# A nanobody against spider vigilin

Target, vigilin from Araneoidea (possibly a single domain): MYMEEFSIDSSVHSRIIGSRGRNVVKIMDMFKVFIRFPRPSDPDPDLVVIQGAEDDVLDAKDHLLNLEEEYLRIKNLNKFLINLK

Starting nanobody (VHH): QVQLVESGGGLVQAGGSLRLSCAASGSNLEHFQMGWYRQAPGKQRELVAVISSGGTTIYADSVEGRSTISSDNAKNTVYLQLSSLKPEDTAVYYCNAERYSGDSPDYVEEYWGQGTQVTVSS

In silico complex, binder last:
């Protein structure tokens, strides 16, 4: 079983997880991986762990990184639009 | 609060089989991700198998092809069937249950059993 550790900005974890975990459970089932987000007691609030078959883990990692990029882009655009007012 | 109690461990000859059981009380297992982990002396606890609430299963390479995780919601119990046991499978086996009750890691409910010893002799 392959394991990958990487950073996802903690400000977007809630959007990736979704209400009652519905989004992250869907991602885990779609890619056939186990995903662990850091708990409050963990030293690195950005460190996400994915476990599963190697190809599945790499695909899921790419998916999460794409979601991070999109959610940060939306967040920054909203901040910019509010400041124009 | 959920309590998890493992059973079915013991001493088995290499090549043998065991079925481990994890009985839950305090809540039904609906919407929980259930897993089996193991820890041998001097080693870190490692994932053995997990079953998502949607039925997706993931196995460690060391047990893939010779293990099956399954759940019986009527008995509120999760099973791990192990076959072709090796001395390397000797460890304490722990049951784990996890679910999100919200949209962040702050809202993760996580429960562990106290473990059941599996010893495989050559």
């Amino acid at each position: 079983m392959y394991m990958e550790e990487f950073s996802i900005d903690s400000s977007v974890h809630s959007r990736i997880i979704g209400s009652r975990g519905r989004n992250v459970v869907k991602i885990m089932d779609m890619f056939k991986v186990f995903i662990r987000f850091p708990r409050p007691s963990d030293p690195d609030p950005d460190l996400v762990v994915i476990q599963g078959a190697e190809d599945d883990v790499l695909d899921a990692k790419d998916h999460l990184l794409n979601l991070e990029e999109e959610y940060l882009r939306i967040k920054n655009l909203n901040k910019f639009l509010i400041n124009l007012k | 609060q959920v309590q998890l109690v493992e059973s079915g461990g013991g001493l088995v000859q290499a090549g043998g089989s065991l079925r481990l059981s994890c009985a839950a009380s305090g809540s039904n297992l609906e919407h929980f991700q259930m897993g089996w982990y193991r820890q041998a002396p001097g080693k870190q606890r490692e994932l053995v198998a997990v079953i998502s609430s949607g039925g997706t299963t993931i196995y460690a390479d060391s047990v893939e092809g010779r293990s099956t995780i399954s759940s019986d919601n009527a008995k509120n119990t999760v099973y791990l069937q192990l076959s072709s046991l090796k001395p390397e499978d000797t460890a304490v086996y722990y049951c784990n249950a996890e679910r999100y009750s919200g949209d962040s890691p702050d809202y993760v409910e996580e429960y562990w059993g106290q473990g059941t010893q599996v010893t495989v002799s050559s």

The site combined helical residues of the target, including I17, V25, M28 and D29, with strand residues V33, F34 and R36. Target loops contributed M1, the G18–G21 turn and the F37–P40 stretch. The binder's CDR3 lay across I17, the turn and R39, while CDR2 met D29 and F34. Numbering is sequential along each chain, without an antibody scheme.

All structures and binding effects here were computed, and none was measured. Each mutant was built on and compared with the template, the best design up to that point.

## CDR3 and the strand face

Y100E replaced a binder tyrosine that lay against target I17, R20, G21 and V24. It was predicted to disfavor binding strongly. No reliable pose emerged, perhaps because a carboxylate is costly to bury beside I17 and V24.

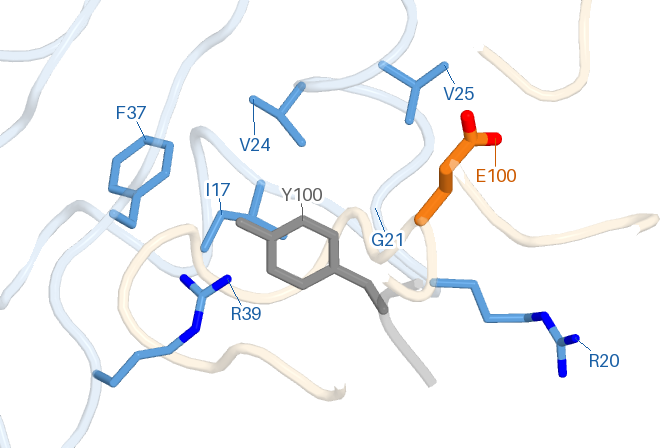
Y100E laid onto the earlier pose near target I17, R20, G21 and V24, with the old side chain gray, the new one orange and target residues blue. These views use one predicted model apiece and draw its polar contacts as dashes; the text follows the consensus of the predictions, so the two can differ.

Q33T shortened a CDR1 side chain resting on target F34. The mutant showed a predicted gain in affinity and became the template. Threonine kept the contact, and binder V50 joined it, although binder P105 left target P38 and R39. A compact side chain probably let the aromatic ring settle closer.

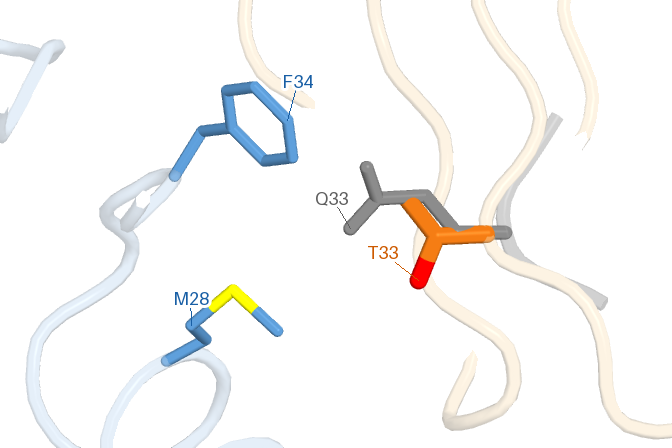
Q33T beside target M28 and F34.

In S52R+E98Q+G102I+P105N, the serine had hydrogen-bonded to target D29 and the glutamate had paired with target R36 and R39. The glycine had bonded to the target's R20 and G21 backbone, and the proline had touched target H13 and I17. Predicted affinity was severely compromised. With no dependable pose, no single replacement could be blamed, though lost charge pairing and crowding at the turn were both plausible.

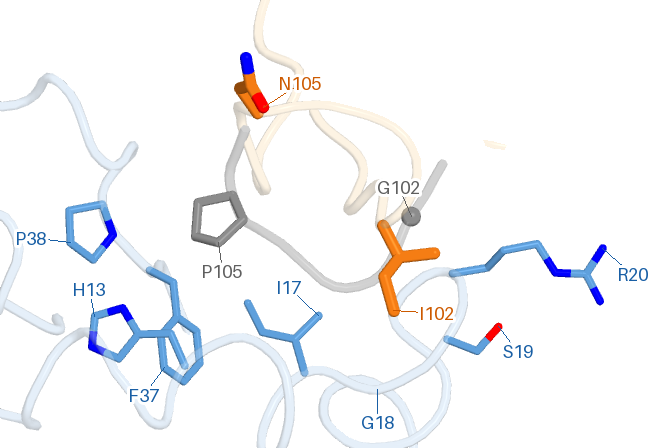
G102I and P105N near target H13, I17 and G18–R20.

## CDR1 and CDR2 along the helix

F32V removed a binder ring that had no stable contact with the target. It yielded a looser binder in the prediction. Valine made no lasting contact either, so the contacts did not explain the loss.

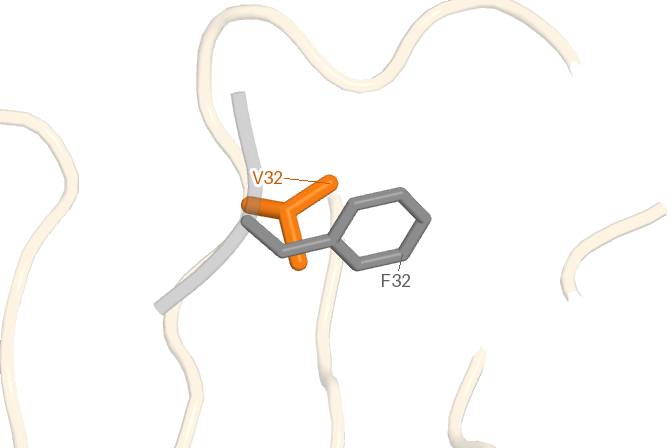
F32V, with no target residue close enough to draw.

T56L+E98Y+S101Q+P105N altered a threonine that bonded to target D29 and touched K32, the glutamate paired with target R36 and R39, a serine grazing target R20, and the proline against target H13 and I17. The binder was predicted to end up binding much worse. Binder Y98 reached target F34, R36 and F37, but the salt bridges were gone, as were the hydrogen bonds from binder 52 and 56 to D29. The new contacts apparently could not repay those polar losses.

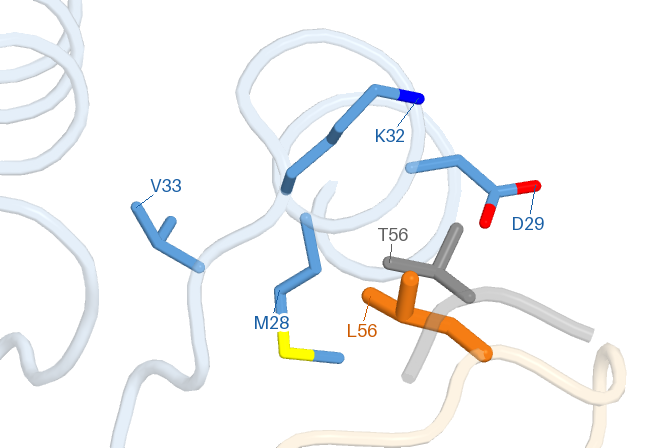
T56L near target M28, D29, K32 and V33.

F32V+T33F+M34L+S52T changed two binder residues without stable contacts, F32 and M34, along with the threonine on target F34 and the serine bonded to target D29. The set was predicted to be binding-neutral, and the template stayed. Binder V32 now reached target G21 and V25, and binder T52 added target M28 while holding D29. Binder Y100 lost target V24, so gains and losses may have cancelled.

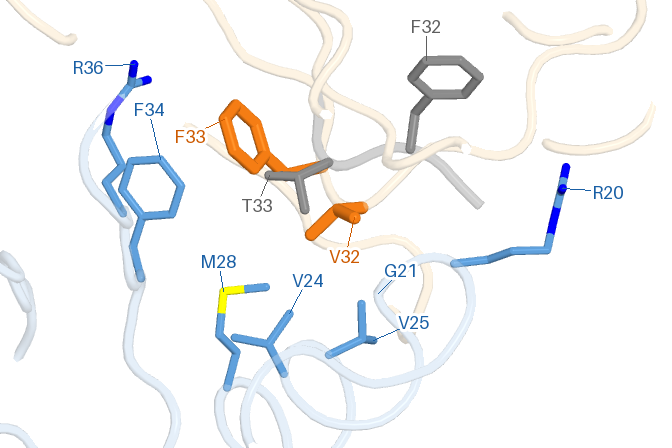
F32V and T33F near target G21, V25, M28 and F34, with the old binder laid onto the new pose.

## CDR3 at the turn

S52T+E98D+Y100A replaced the serine bonded to target D29, the glutamate between target R36 and R39, and the tyrosine covering target I17, R20, G21 and V24. Predicted affinity rose, and this mutant became the template. Binder T52 again added target M28, and binder D98 retained R39. Binder A100 kept I17 and made a backbone hydrogen bond with G21, while binder G102 and D103 bonded to target G18 and S19. Removing the ring may have let the loop reseat on the turn, though no replacement was tested in isolation.

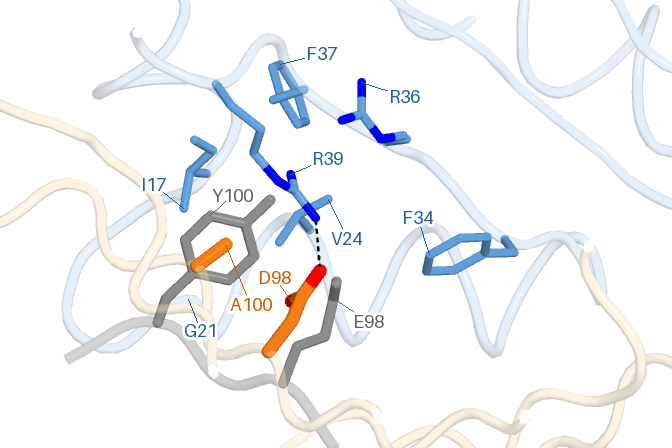
Y100A and E98D near target I17, G21, R36 and R39.

V50F+A100L+Y107W+V108I enlarged binder residues touching, respectively, target F34, I17 and G21, H13 and I17, and R39. The computed affinity was badly compromised. Binder F50 added target V33, but binder T33 lost F34, W107 found no stable partner, and D103 lost its bond to the target R20 backbone. The extra bulk seemed to displace useful neighbors.

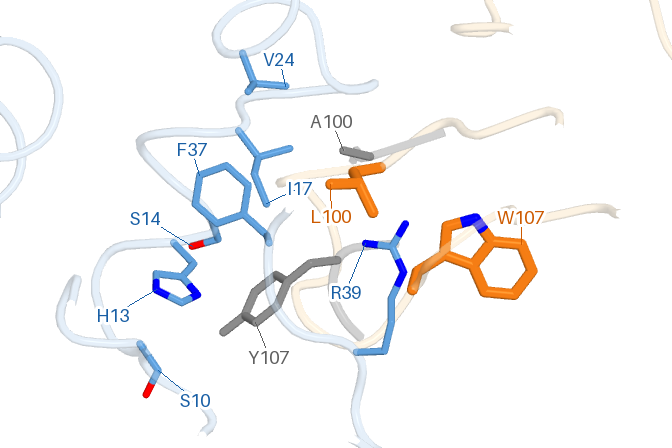
A100L and Y107W near target H13, I17 and V24.

S53E+I58L+D103E+Y107D changed a serine skimming target V25, an isoleucine against target M1, V33 and F34, the aspartate holding target S19 and R20, and the tyrosine on target H13 and I17. It yielded a far looser binder in the model. Binder E53 met V25, but L58 lost M1, D107 disengaged and E103 kept only the S19 bond. Binder G102 also released target G18, suggesting a weakened grip on the turn.

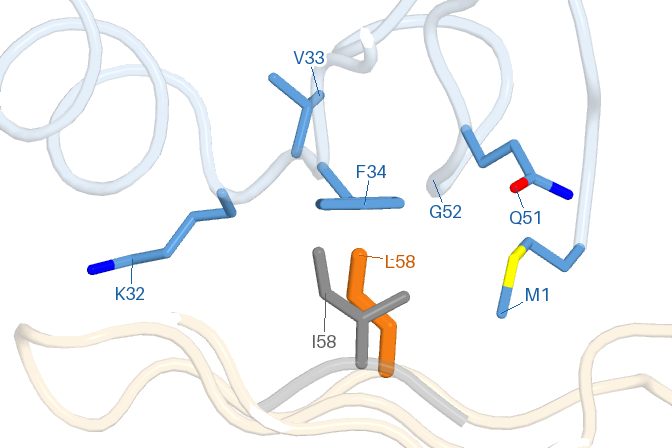
I58L near target M1, K32, V33 and F34.

T33V+I58Q+Y107D replaced the threonine on target F34, the isoleucine on target M1, V33 and F34, and the tyrosine on target H13 and I17. The binder was expected to bind about as well as before, and the template was kept. The pose shifted: binder V33 added target M28 and binder H31 met target G21, R22 and V25, while Q58 lost target V33 and the framework loosened from M1. Position 107 again disengaged, so its contacts appeared replaceable.

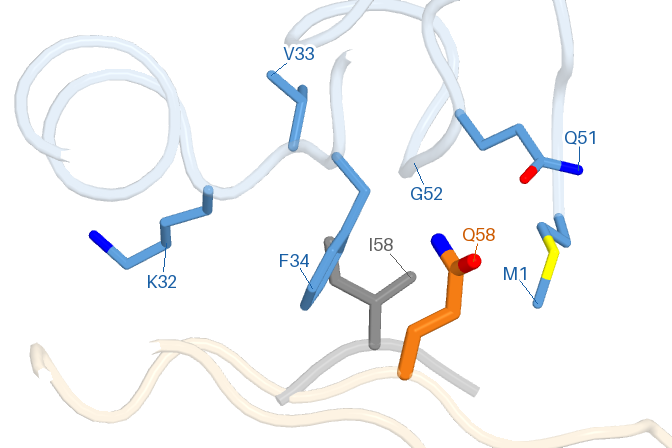
I58Q near target M1, K32, V33 and F34.

S101G stripped the side chain from a binder serine lying against target R20. It was predicted to disfavor binding. Glycine only brushed target I17, and although binder R99 took up R20, binder I58 lost target F34 and Y107 lost its contacts. A more flexible loop may have held its shape less well.

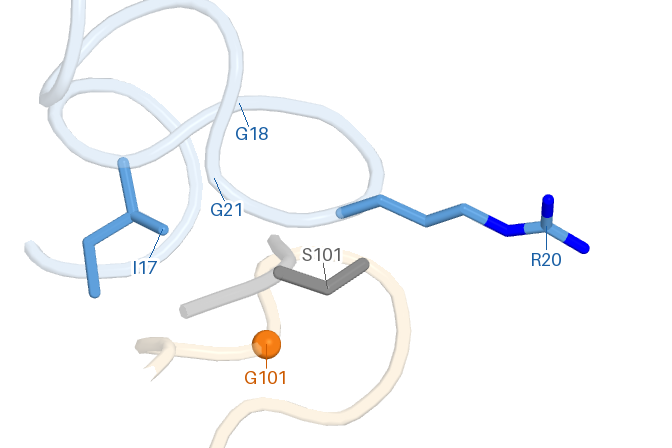
S101G near target I17, G18, R20 and G21.

G54L+D103W+Y107H changed a glycine just reaching target V25 and D29, the aspartate bonded to target S19 and R20, and the tyrosine on target H13 and I17. The predicted loss of affinity was large. Binder L54 met target V25, K26 and D29, but binder T52 lost its D29 bond, and neither W103 nor H107 engaged. Polar anchors had been traded for bulk, which probably explained the drop.

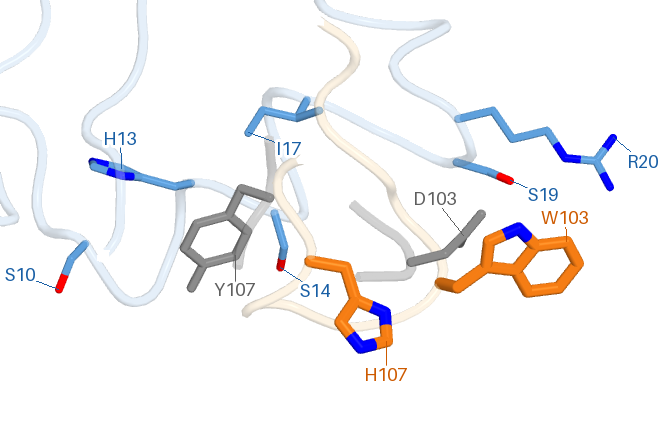
D103W and Y107H near target H13, I17, S19 and R20.

S101V put a branched hydrocarbon in place of the serine against target R20. Modelled affinity was compromised. Valine scarcely reached R20, and binder A100 lost its backbone bond to target G21. Taken with the glycine result, this suggested that serine's small polar side chain helped seat the loop.

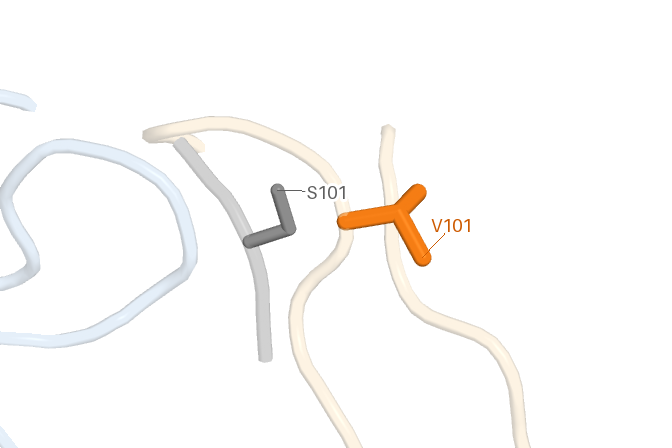
S101V with the old binder laid onto the new pose and no target residue close enough to draw.

## The helix face and the arginines

V50W+T52R+T56Y replaced the valine on target F34 and the threonines bonded to target D29, which also touched target M28 and K32, respectively. The prediction was a much looser binder. No credible pose was found, and this close-fitting CDR2 surface probably lacked room for so much bulk.

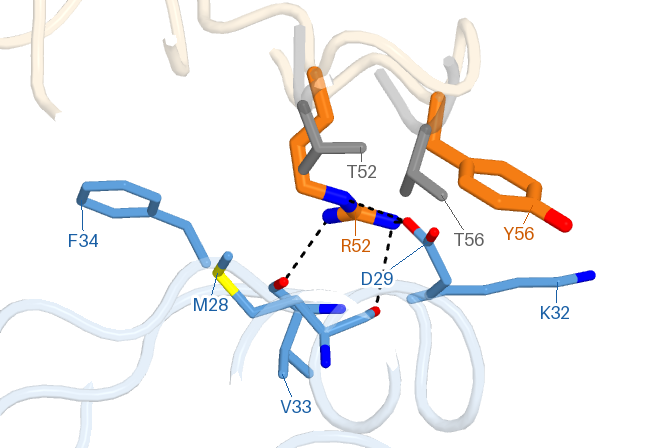
T52R and T56Y near target M28, D29, K32 and F34.

N28L+F32V+Y107N+E110Q changed two CDR1 residues without stable contacts, the tyrosine on target H13 and I17, and a glutamate paired with target R39. The binder was predicted to bind far better, and this mutant became the template. Binder V32 lay against target G21, V25 and M28, binder T33 added M28, Q110 met both target arginines R36 and R39, and framework Y37 bonded to R36. Binder L28 and N107 made no stable contact, and the salt bridges to R39 disappeared. Closer helix packing may have outweighed them, but F32V had hurt alone on an earlier template, so any benefit depended on its surroundings.

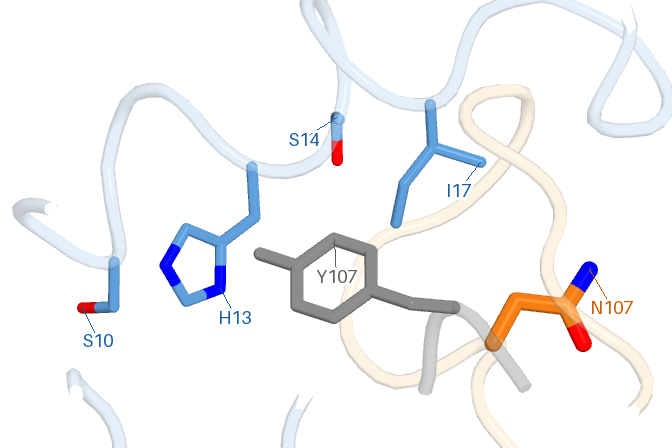
Y107N near target S10, H13, S14 and I17.

V50L lengthened the binder valine on target F34. It was predicted to disfavor binding strongly. Leucine still touched F34, but binder V32 lost target M28, I58 lost target K32, and N96 lost its bond to target R36. The longer side chain probably wedged the surfaces apart, consistent with the poor showing of mutants carrying phenylalanine or tryptophan here.

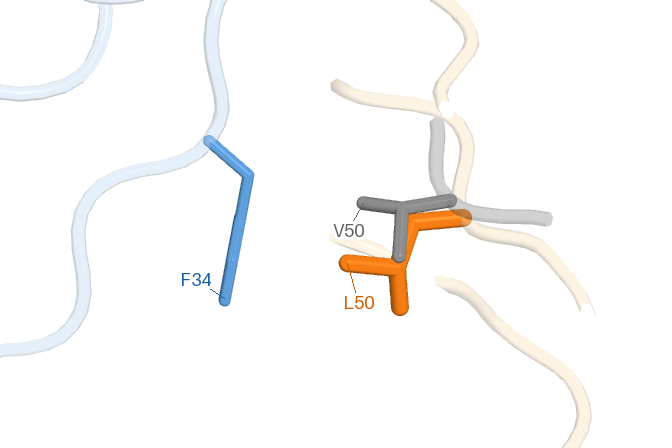
V50L beside target F34.

D106S+V108Y+Q110E replaced the aspartate on target P40, the valine against target F37, P38 and R39, and the glutamine on target R36 and R39. Predicted affinity fell sharply. Binder S106 kept P40 and E110 restored a salt bridge to R39, but Y108 touched only R39, and binder V32 left target G21 and V25. The charge pair apparently did not compensate for the poorer fit.

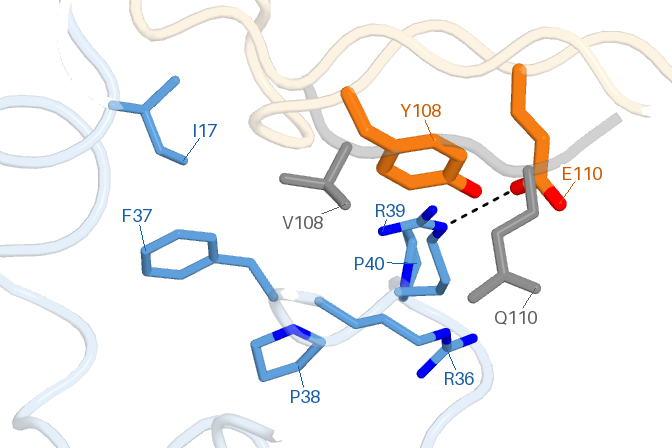
V108Y and Q110E near target R36–P40.

T52S+A100L+S101T+Q110D changed the threonine on target M28 and D29, the alanine on target I17 and G21, the serine bonded to the target R20 backbone, and the glutamine on target R36 and R39. Computed affinity was heavily compromised. Binder D110 paired with both arginines, but S52 lost M28, and L100 and T101 lost their bonds to the turn. Again, added salt bridges seemed to matter less than close fit.

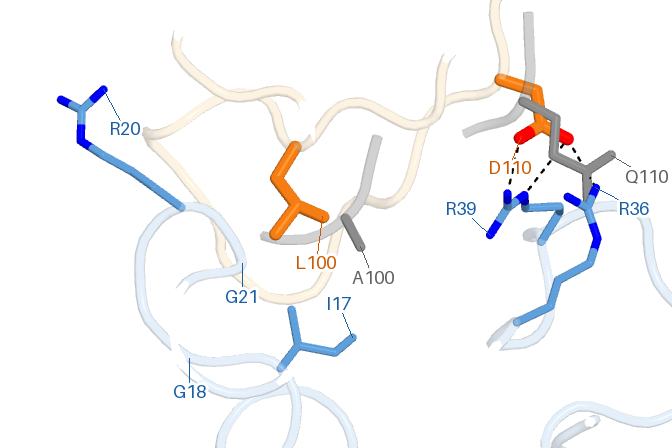
A100L and Q110D near target I17, G21, R36 and R39.

I58S+D98E+S101L+D103T replaced the isoleucine spanning target M1 and K32–F34, the aspartate paired with target R36, and the serine and aspartate holding the target turn at S19 and R20. It yielded a far looser binder by prediction. No trustworthy pose remained, plausibly because the strand and turn anchors were disturbed together.

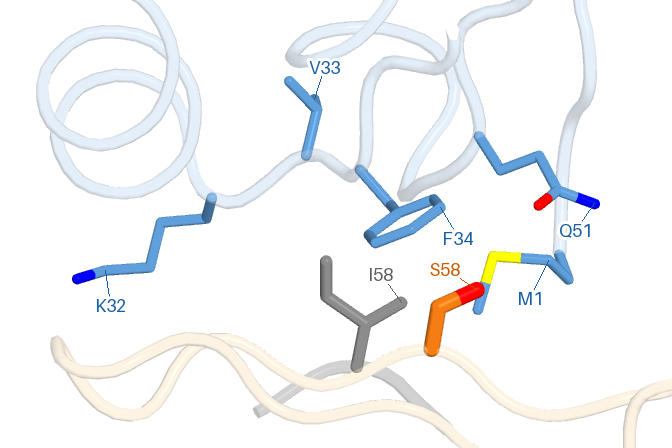
I58S near target M1, K32, V33 and F34.

## The assembled interface

The best design carried N28L+F32V+Q33T+S52T+E98D+Y100A+Y107N+E110Q. It was predicted to bind far better than the start, with a confidently modelled interface.

Its sequence: QVQLVESGGGLVQAGGSLRLSCAASGSLLEHVTMGWYRQAPGKQRELVAVITSGGTTIYADSVEGRSTISSDNAKNTVYLQLSSLKPEDTAVYYCNADRASGDSPDNVEQYWGQGTQVTVSS

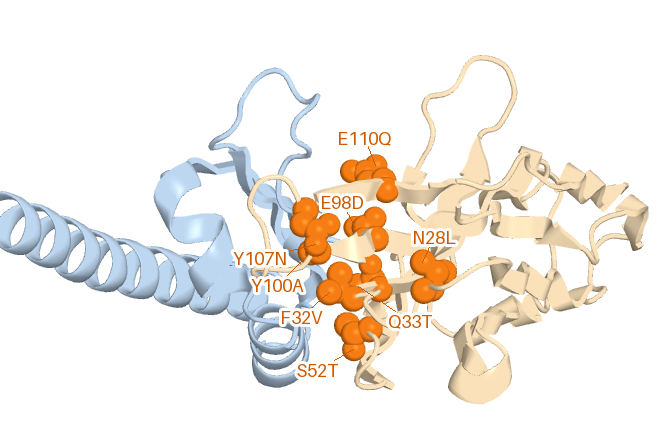
The final complex, with the target pale blue, the binder pale orange and side chains that differ from the start as orange spheres.

## What the target wants

The predictions favored compact side chains fitted closely to the target's M28 and F34 surface: threonine at binder 33, valine at 50, isoleucine at 58 and, in the right surroundings, valine at 32. Target D29 was best served by small hydroxyl donors at binder 52 and 56.

At the target's G18–G21 turn, they favored a binder loop with alanine at 100, serine at 101, glycine at 102 and aspartate at 103, hydrogen-bonding largely to the target backbone. Target R36 suited a polar cluster of binder Y37, N96 and D98, while binder V108 and Q110 covered target R39. Several of these preferences rested on combined replacements.

The predictions argued against enlarging binder 50, placing glutamate at 100, replacing the serine at 101, or adding bulky residues around the D29 and turn anchors. Extra salt bridges to the target's arginines did not rescue mutants that had lost close packing and backbone hydrogen bonds.